# Building a nanobody interface against a plasmid stabilization protein

The target is a bacterial plasmid stabilization system protein, and the binder is a nanobody, each numbered sequentially along the chain shown.

Target sequence: MKRYQVRMVSDAERDIFEICQYLMNAVSRAKAEQVFTQLEEASKRLANMPERGHFPPELERLGIHEYREIHSGIYRMIYEIAGDGVLIHAVLDSRRDLHDLLFHRLLRDEVA

Starting nanobody: EVQLVESGGGLVQAGGSLRLSCVASGITSIMLFTAWYRQPPGNERDWVATILYKTTYQADSVKGRFTVSRDNAKNTLYLQMNSLEPEDTATYYCWDLTLRIWGQGTLVTVSS

Structure prediction before any mutation:
């Protein structure tokens, strides 16, 4: 069984921080802990079978297949598979449109 | 049993520095989401700084003056406090999201 090294970029870590900080302030510490634990468990699952993640519909519609997603509760975890590694790029509420994320994080490549 | 024990508090003059420590014992995994909070006399606990994975976050009131760090080999969280002001006077607590416990606190008094 192939085991991938799972890492997060700084933006993804910040996403998790902001989610948990919001939940602690607006809901409860218990809810923040529950969500953090679920996100941690979801990221660990990517070490074993990262190919089971789906293409985000927003990116698939544009013909972009380098990123995948899995869901953890209401959250989408966006990642790529690179060699023997998995790199998590974003964690966001499923009710958010990926459009802003596309422009500011994932599609930074310039065809020059 | 899991415990968080803060130390390093004391009386310091304005402009001075202190380094707080928080030692975790009885844990079976590393701390990923740990934070410092403080409670000024007669007030509620306020968030001070967090370390999540390898990235740190600080409240605006302490940014540039306080630095949080962690030594995983010692299960210890640190708060380096520089350029202390009288309004930093508070009991400082450490906390970990997944352990869901507080330490007993360590008092910092900043005299003008």
């Amino acid at each position: 069984m192939k085991r991938y090294q799972v890492r997060m970029v700084s933006d993804a870590e910040r996403d998790i921080f902001e989610i948990c900080q919001y939940l602690m302030n607006a809901v409860s510490r218990a809810k923040a802990e529950q969500v953090f634990t679920q996100l941690e468990e979801a990221s660990k699952r990517l070490a074993n079978m990262p190919e089971r993640g789906h293409f985000p519909p927003e990116l698939e519609r544009l013909g972009i297949h380098e990123y995948r997603e899995i869901h953890s509760g209401i959250y989408r975890m966006i990642y790529e598979i690179a060699g023997d590694g998995v790199l998590i790029h974003a964690v966001l509420d499923s009710r958010r449109d990926l459009h802003d994320l596309l422009f500011h994080r994932l599609l930074r490549d310039e065809v020059a | 049993e899991v415990q968080l024990v803060e130390s390093g508090g004391g009386l310091v003059q304005a402009g001075g520095s202190l380094r707080l420590s928080c030692v975790a014992s009885g844990i079976t995994s590393i701390m990923l989401f740990t934070a410092w909070y403080r409670q000024p006399p007669g007030n509620e606990r306020d968030w001070v700084a967090t370390i999540l994975y390898k990235t740190t976050y600080q409240a605006d009131s302490v940014k540039g003056r306080f630095t949080v760090s962690r030594d995983n080999a010692k299960n210890t969280l640190y708060l380096q406090m520089n350029s202390l002001e009288p309004e930093d006077t508070a009991t400082y607590y450490c906390w970990d999201l997944t352990l869901r416990i507080w330490g007993q606190g360590t008092l910092v008094t900043v005299s003008s």

The structures and the effects of every mutation were computed from modelled interfaces, and none was measured in an experiment.

## 1. L52K + Y53L

Against the reference, here the starting nanobody, L52K + Y53L was predicted to leave a far poorer binder, so the reference stayed. Both positions are in CDR2. L52 had packed on the target's I16, F17 and F36, while Y53 packed on M8, E13 and E40 and hydrogen-bonded to E40. In a different pose, K52 formed a salt bridge with E13 but kept only F36, and L53 moved to C20, A32, E33 and F36. Leucine has no hydroxyl, so the bond to E40 was gone, and the new salt bridge probably did not make up for the losses.

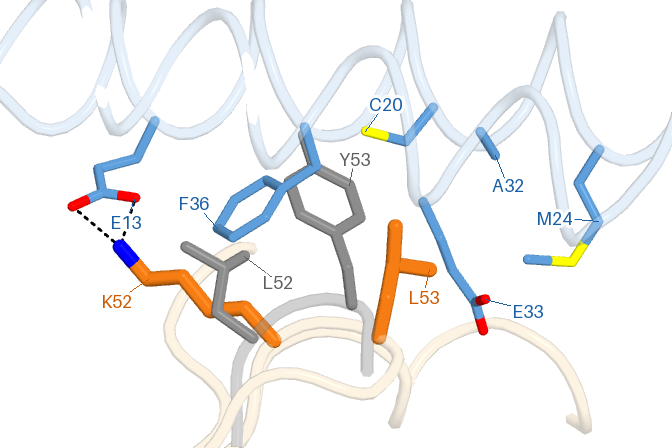
Close-up of L52K and Y53L, with the old binder laid onto the new pose, old side chains in gray, new ones in orange and target residues E13, C20, M24, A32, E33 and F36 in blue. The close-ups each come from a single predicted structure, whose polar contacts are dashed; the text goes by what most predictions agree on, which may be fewer bonds.

## 2. Y53F + Y57M

With Y53F + Y57M made, the binder was expected to bind the target much worse, and the reference was kept. Y53 again stood to lose its hydrogen bond to E40, since phenylalanine keeps the ring but not the hydroxyl. Y57, also in CDR2, had packed on target R14 and F17. The model gave no trustworthy placement for the new side chains, so their contacts can't be read. The missing hydroxyl may have mattered, but the pair doesn't show which mutation did the damage.

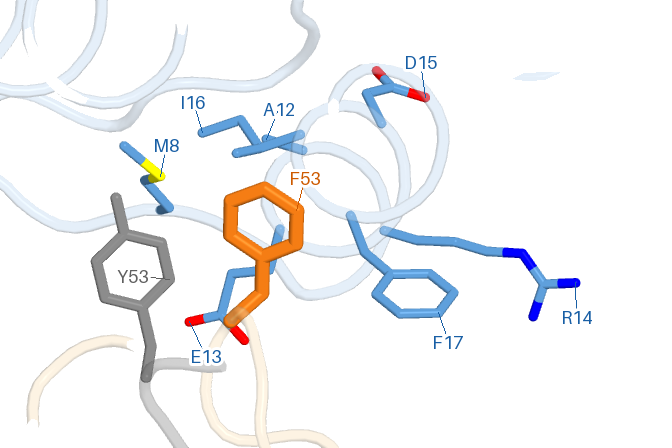
Close-up of Y53F laid onto the earlier design's pose, with target residues M8, A12, E13, R14, D15, I16 and F17.

## 3. T50M + Y57H

The T50M + Y57H mutations were predicted to compromise affinity for the target severely, so neither was carried forward. T50, in CDR2, had packed on F17, the same target residue that Y57 touched alongside R14. M50 brought a longer, greasier side chain and H57 a smaller, more polar ring. Neither could be placed reliably. One plausible reading is that polar histidine suited the greasy face of F17 less well than tyrosine, though M50 may equally have been at fault.

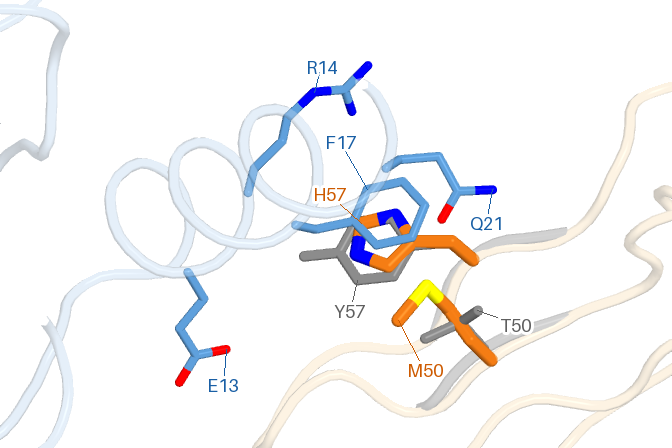
Close-up of T50M and Y57H laid onto the earlier design's pose, with target residues E13, R14, F17 and Q21.

## 4. T50M + W95E

My guess, going by the model, is that T50M + W95E weakened binding by a wide margin; the reference held. T50 was the small CDR2 contact to F17. W95, in CDR3, had packed on target M24 and R29. Glutamate could in principle attract R29 by charge, but it gives up the broad aromatic surface that had covered M24. That loss is a likely contributor. The modelled complex was too uncertain to show where E95 went, and T50M was never tried alone.

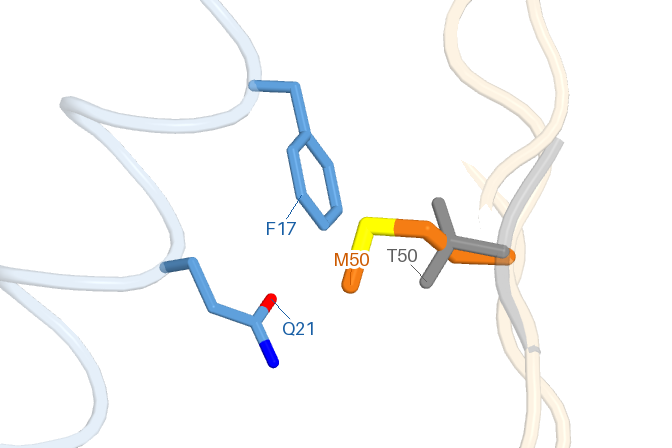
Close-up of T50M laid onto the earlier design's pose, with target residues F17 and Q21.

## 5. Y57F + R100Q

Under Y57F + R100Q, the predicted affinity of this binder moved sharply downward, and the reference was unchanged. Y57F was the gentler swap, keeping an aromatic ring beside R14 and F17. R100, in CDR3, had packed on target E33 and formed a salt bridge with it. Glutamine is neutral, so that salt bridge could not survive, which may explain much of the drop. No dependable pose came back to confirm it.

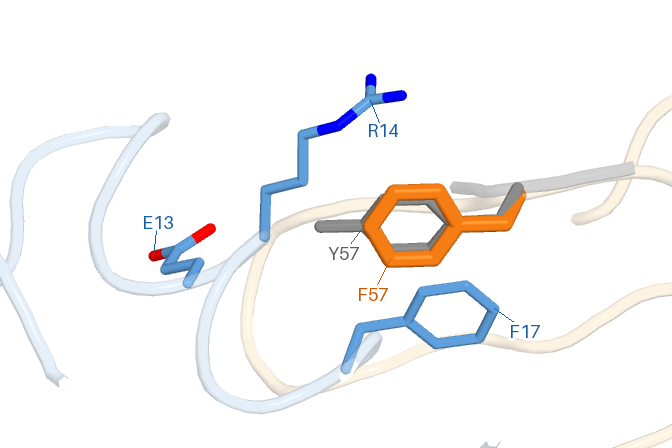
Close-up of Y57F laid onto the earlier design's pose, with target residues E13, R14 and F17.

## 6. Y53I + R100Q

Against the reference, Y53I + R100Q was predicted to leave a much poorer binder, and it was set aside. Here two polar links were at stake: Y53's hydrogen bond to target E40 and R100's salt bridge with E33. Isoleucine can't make the first, and neutral glutamine can't make the second. Losing both is a reasonable explanation, although the variant's contacts were again unresolved, and the two effects can't be separated.

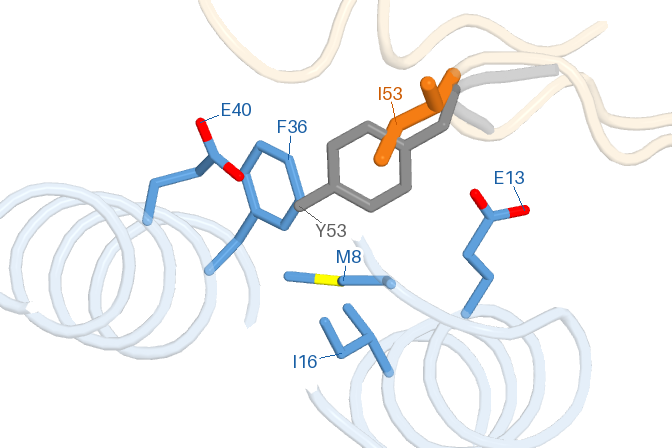
Close-up of Y53I laid onto the earlier design's pose, with target residues M8, E13, I16, F36 and E40.

## 7. Y53V + L97F

With Y53V + L97F in place, the model expected the nanobody to bind the target far worse, so the reference remained. V53 was another small, greasy replacement for the tyrosine that had reached M8, E13 and E40. L97, in CDR3, had packed on target A32, E33 and F36, and phenylalanine put a bulkier ring there. Valine's lack of a hydroxyl fits the loss, but L97F could have contributed, and no settled pose was available to judge either.

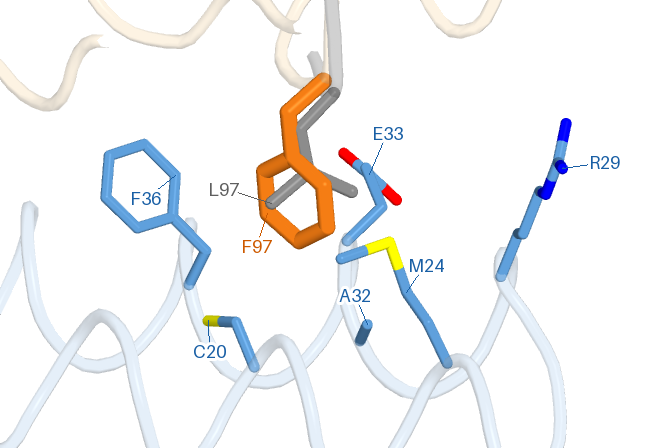
Close-up of L97F laid onto the earlier design's pose, with target residues C20, M24, R29, A32, E33 and F36.

## 8. L52A + Y57L

The L52A + Y57L mutations were predicted to cost a great deal of affinity for the target, and they were dropped. L52 had filled space against I16, F17 and F36, and Y57 against R14 and F17. Alanine is much smaller than leucine, and L57 replaced an aromatic ring with an aliphatic chain. The likeliest reason is lost greasy surface around F17, which both residues had touched. The new contacts could not be read with confidence.

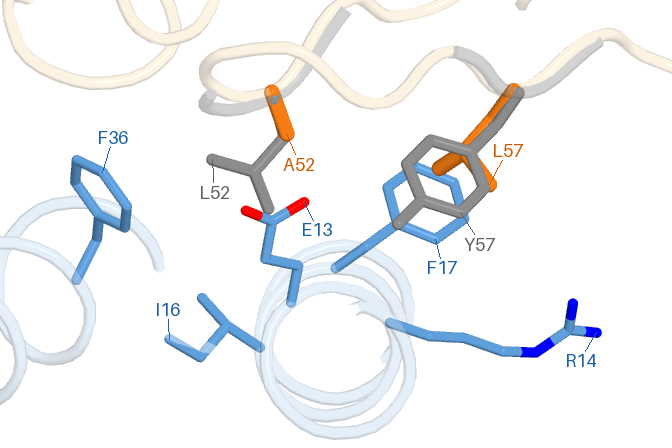
Close-up of L52A and Y57L laid onto the earlier design's pose, with target residues E13, R14, I16, F17 and F36.

## 9. F33V + R100E

My guess, from the computed interface, is that F33V + R100E weakened binding heavily; the starting sequence was still the reference. F33, in CDR1, had packed on target F17, C20, M24 and F36, and valine offers far less surface to that group. R100E reversed a charge, putting an acid where R100 had paired with the acidic E33. Repulsion there is a sensible suspicion, but the shrunken residue 33 is another, and the model's pose was too unsure to choose between them.

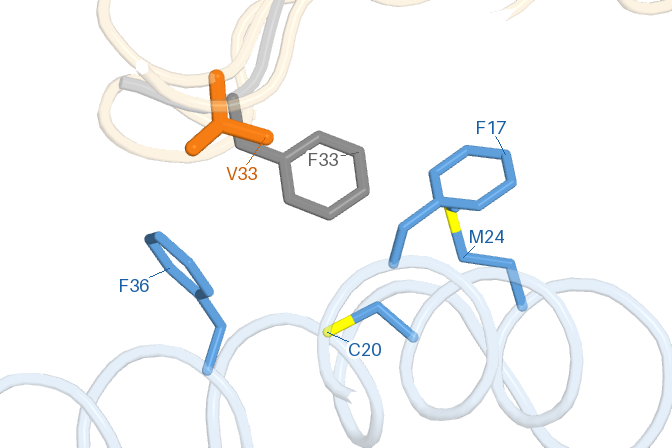
Close-up of F33V laid onto the earlier design's pose, with target residues F17, C20, M24 and F36.

## 10. F33W + Y57M

Under F33W + Y57M, the predicted affinity of this binder moved upward, and both mutations were carried into a new reference. W33 packed on the same four target residues as F33 had: F17, C20, M24 and F36. M57 kept F17 but gave up R14. Nearby, K54 gained a hydrogen bond to the backbone of M8, and the backbones of K54 and T55 each gained one to E13, while W47 lost its packing on Q21. Tryptophan's larger aromatic surface may have helped, though the gain belongs to the pair.

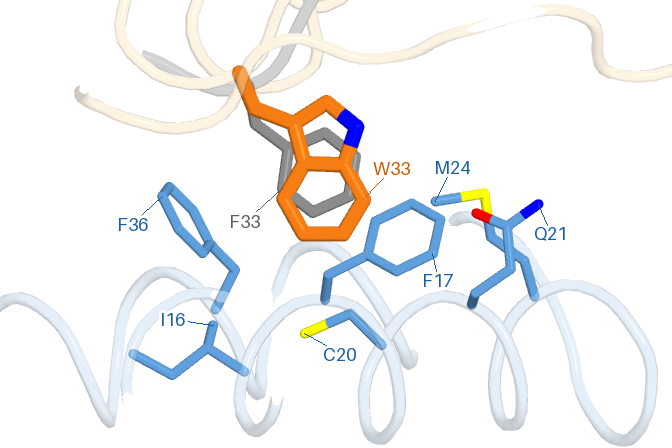
Close-up of F33W, with target residues I16, F17, C20, Q21, M24 and F36.

## 11. M31N + Y53F

Against the new reference, M31N + Y53F was predicted to leave a far poorer binder, and the reference stood. M31, in CDR1, had no steady contact with the target, so suspicion falls on Y53F. In this reference Y53 packed on M8, E13, F36 and E40, with no hydrogen bond to E40 listed. The contacts therefore don't explain why removing one hydroxyl would cost so much, and the variant's own pose was not reliable enough to help.

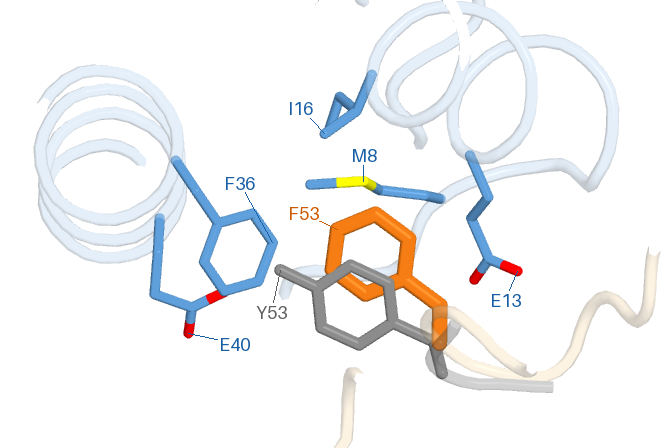
Close-up of Y53F laid onto the earlier design's pose, with target residues M8, E13, I16, F36 and E40.

## 12. T34N + T98R

With T34N + T98R made, the binder was expected to bind the target worse, and the reference was retained. T34, in CDR1, touched nothing steadily before or after. T98, in CDR3, had only grazed F36; R98 packed on E33 and F36, hydrogen-bonded to T37 and formed a salt bridge with E40. The backbones of D96 and L97 also gained hydrogen bonds to R29. Yet W47 lost F17, Y53 lost E40 and R100 lost E33. The new positive charge may have drawn on acids that existing residues were already using.

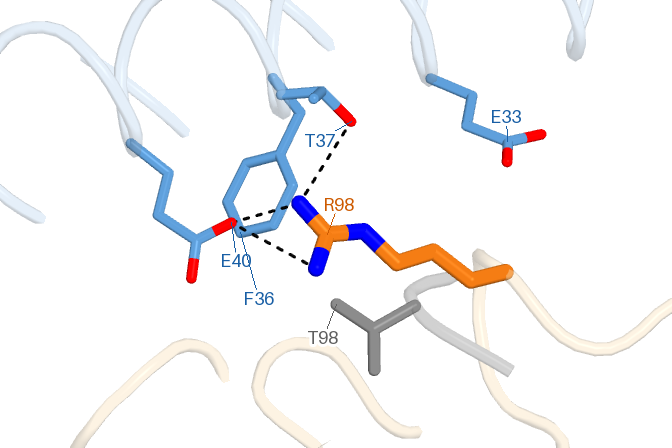
Close-up of T98R, with target residues E33, F36, T37 and E40.

## 13. Y53F + L97N

The Y53F + L97N mutations were predicted to compromise affinity for the target badly, so the reference did not change. L97 packed on target E33 and F36 at this stage. Asparagine is polar and shorter, a poor match for the ring of F36, and that may be part of the story. Y53F was present too, however, and without a firm pose the two can't be told apart.

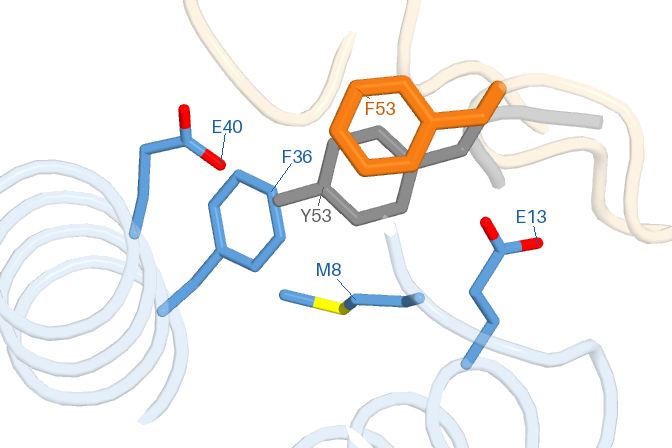
Close-up of Y53F laid onto the earlier design's pose, with target residues M8, E13, F36 and E40.

## 14. S29F + L32G

My guess, following the prediction, is that S29F + L32G weakened binding greatly; neither was kept. S29 and its replacement F29, both in CDR1, made no steady contact. L32, in the same loop, had packed on F36 and E40, whereas G32, with no side chain to offer, just brushed F36. Y53 gained I16 but lost E40, W33 lost F17, and K54 lost its hydrogen bond to the backbone of M8. The missing leucine side chain is the plainest likely cause.

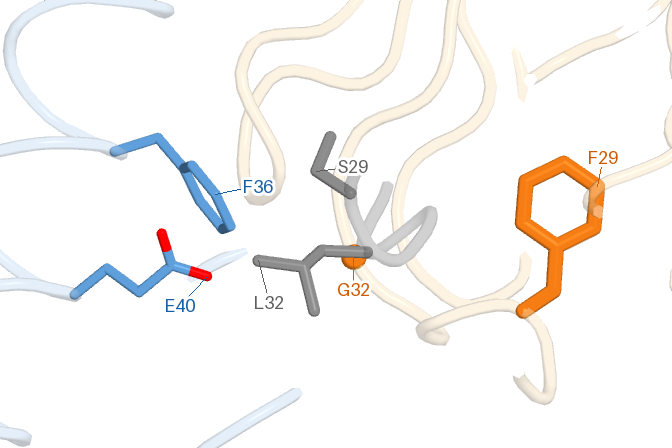
Close-up of S29F and L32G, with target residues F36 and E40.

## 15. Y53W + T56S

Under Y53W + T56S, the predicted affinity of this binder moved far downward, and the reference carried on. T56, in CDR2, had made only marginal contact with target R14, and serine is a modest change. W53 was the larger one: still aromatic, but bulkier than the tyrosine that had fitted among M8, E13, F36 and E40. Size may have been the problem, although the model's uncertain pose left that untested.

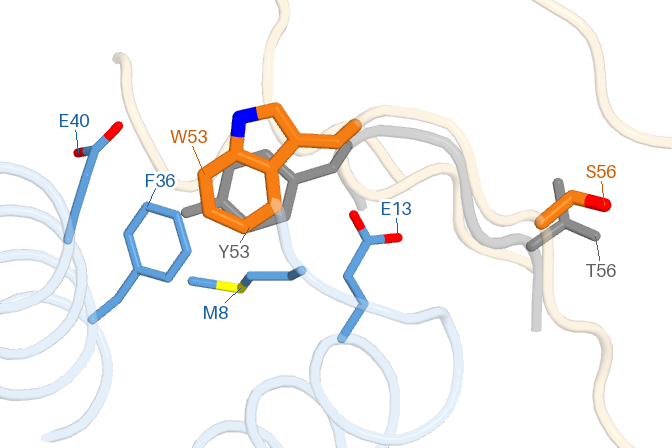
Close-up of Y53W and T56S, with target residues M8, E13, F36 and E40.

## 16. Y53F + T55Q

Against the reference, Y53F + T55Q was predicted to leave a far poorer binder, and it went no further. T55, in CDR2, was busy: it hydrogen-bonded to S10 and E13, made a backbone hydrogen bond to E13, and packed on E13 and R14. Glutamine is also polar but longer, so it may not have fitted the same space. Its contacts could not be established, and Y53F remained an equally good suspect.

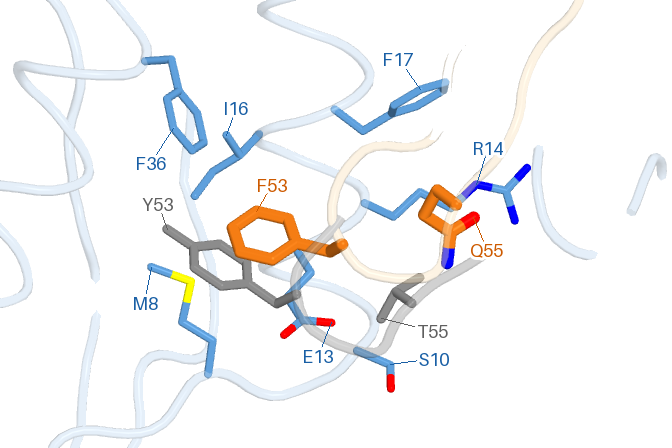
Close-up of Y53F and T55Q, with target residues M8, S10, E13, R14, I16, F17 and F36.

## 17. Y53R + T55S

With Y53R + T55S made, the model expected the binder to bind the target much worse, and the reference was left alone. S55 kept a hydroxyl and lost only a methyl group. R53 was more drastic, replacing an aromatic ring with a flexible positive charge. The acids E13 and E40 might have welcomed that charge, but arginine can't supply tyrosine's aromatic packing against F36. That is a tentative reason, since no convincing pose emerged.

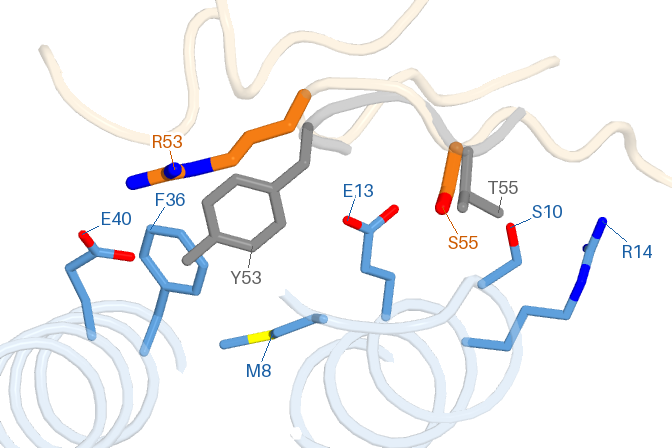
Close-up of Y53R and T55S laid onto the earlier design's pose, with target residues M8, S10, E13, R14, F36 and E40.

## 18. L52V + T55F

The L52V + T55F mutations were predicted to boost affinity for the target, and both were carried forward. V52 kept F17 and F36 but lost I16. F55 gave up T55's hydrogen bonds to S10 and E13, yet still packed on E13 and R14 and added F17. As the pose shifted, W33 gained A32 and E33, and Y37 gained R29, while W33, W47 and T50 all lost F17. A likely reason is that F55's aromatic ring suited F17, though L52V came with it.

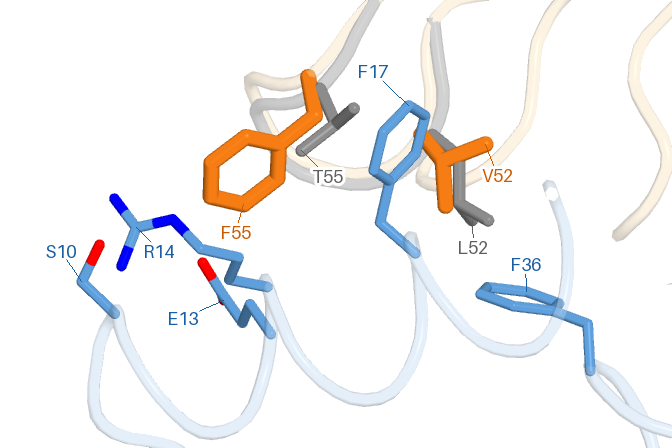
Close-up of L52V and T55F, with the old binder laid onto the new pose and target residues S10, E13, R14, F17 and F36.

## What this target wants from a binder

The best design overall combined F33W, Y57M, L52V and T55F, and was predicted to bind far better than the starting nanobody.

Final nanobody: EVQLVESGGGLVQAGGSLRLSCVASGITSIMLWTAWYRQPPGNERDWVATIVYKFTMQADSVKGRFTVSRDNAKNTLYLQMNSLEPEDTATYYCWDLTLRIWGQGTLVTVSS

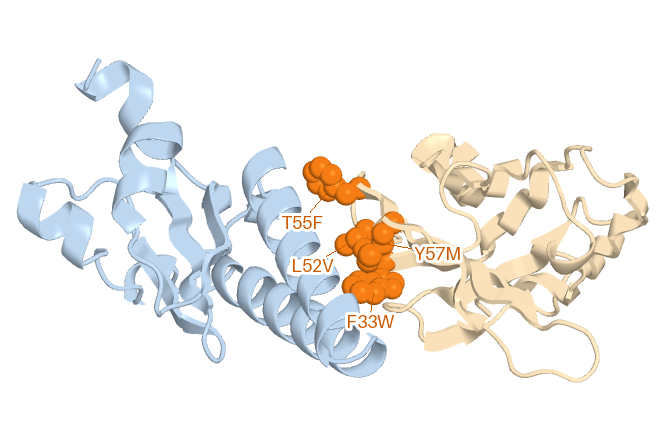
The whole final complex, with the target in pale blue, the binder in pale orange and the side chains that differ from the start shown as orange spheres.

The predictions favored a greasy, largely aromatic surface laid over the target's helices, with a few polar links at its edge. At position 33, a large aromatic was favored: W33 ended on C20, M24, A32, E33 and F36. Position 52 called for a medium-sized aliphatic. Valine was accepted against F17 and F36, while alanine and lysine appeared only in losing pairs. F55 covered F17, E13 and R14, and M57 packed on F17, Q21 and M24. These gains came in pairs, so no single mutation can claim them.

Y53 was best left alone. Phenylalanine, leucine, isoleucine, valine, tryptophan and arginine all appeared in much poorer designs, always with a partner mutation. In the final model Y53 packed on E13, I16, F36 and E40 and hydrogen-bonded to E40, so a ring with a hydroxyl looks like the safest choice.

L32 and L97 were also worth keeping as greasy contacts to F36; glycine at 32, and phenylalanine or asparagine at 97, came with large predicted losses. Neutral or acidic replacements for R100 fared badly in the starting background, where it paired with E33, although R100 made no listed contact in the final model. Adding charge was no shortcut either: K52 and R98 both formed new salt bridges, and both designs were still predicted to bind worse.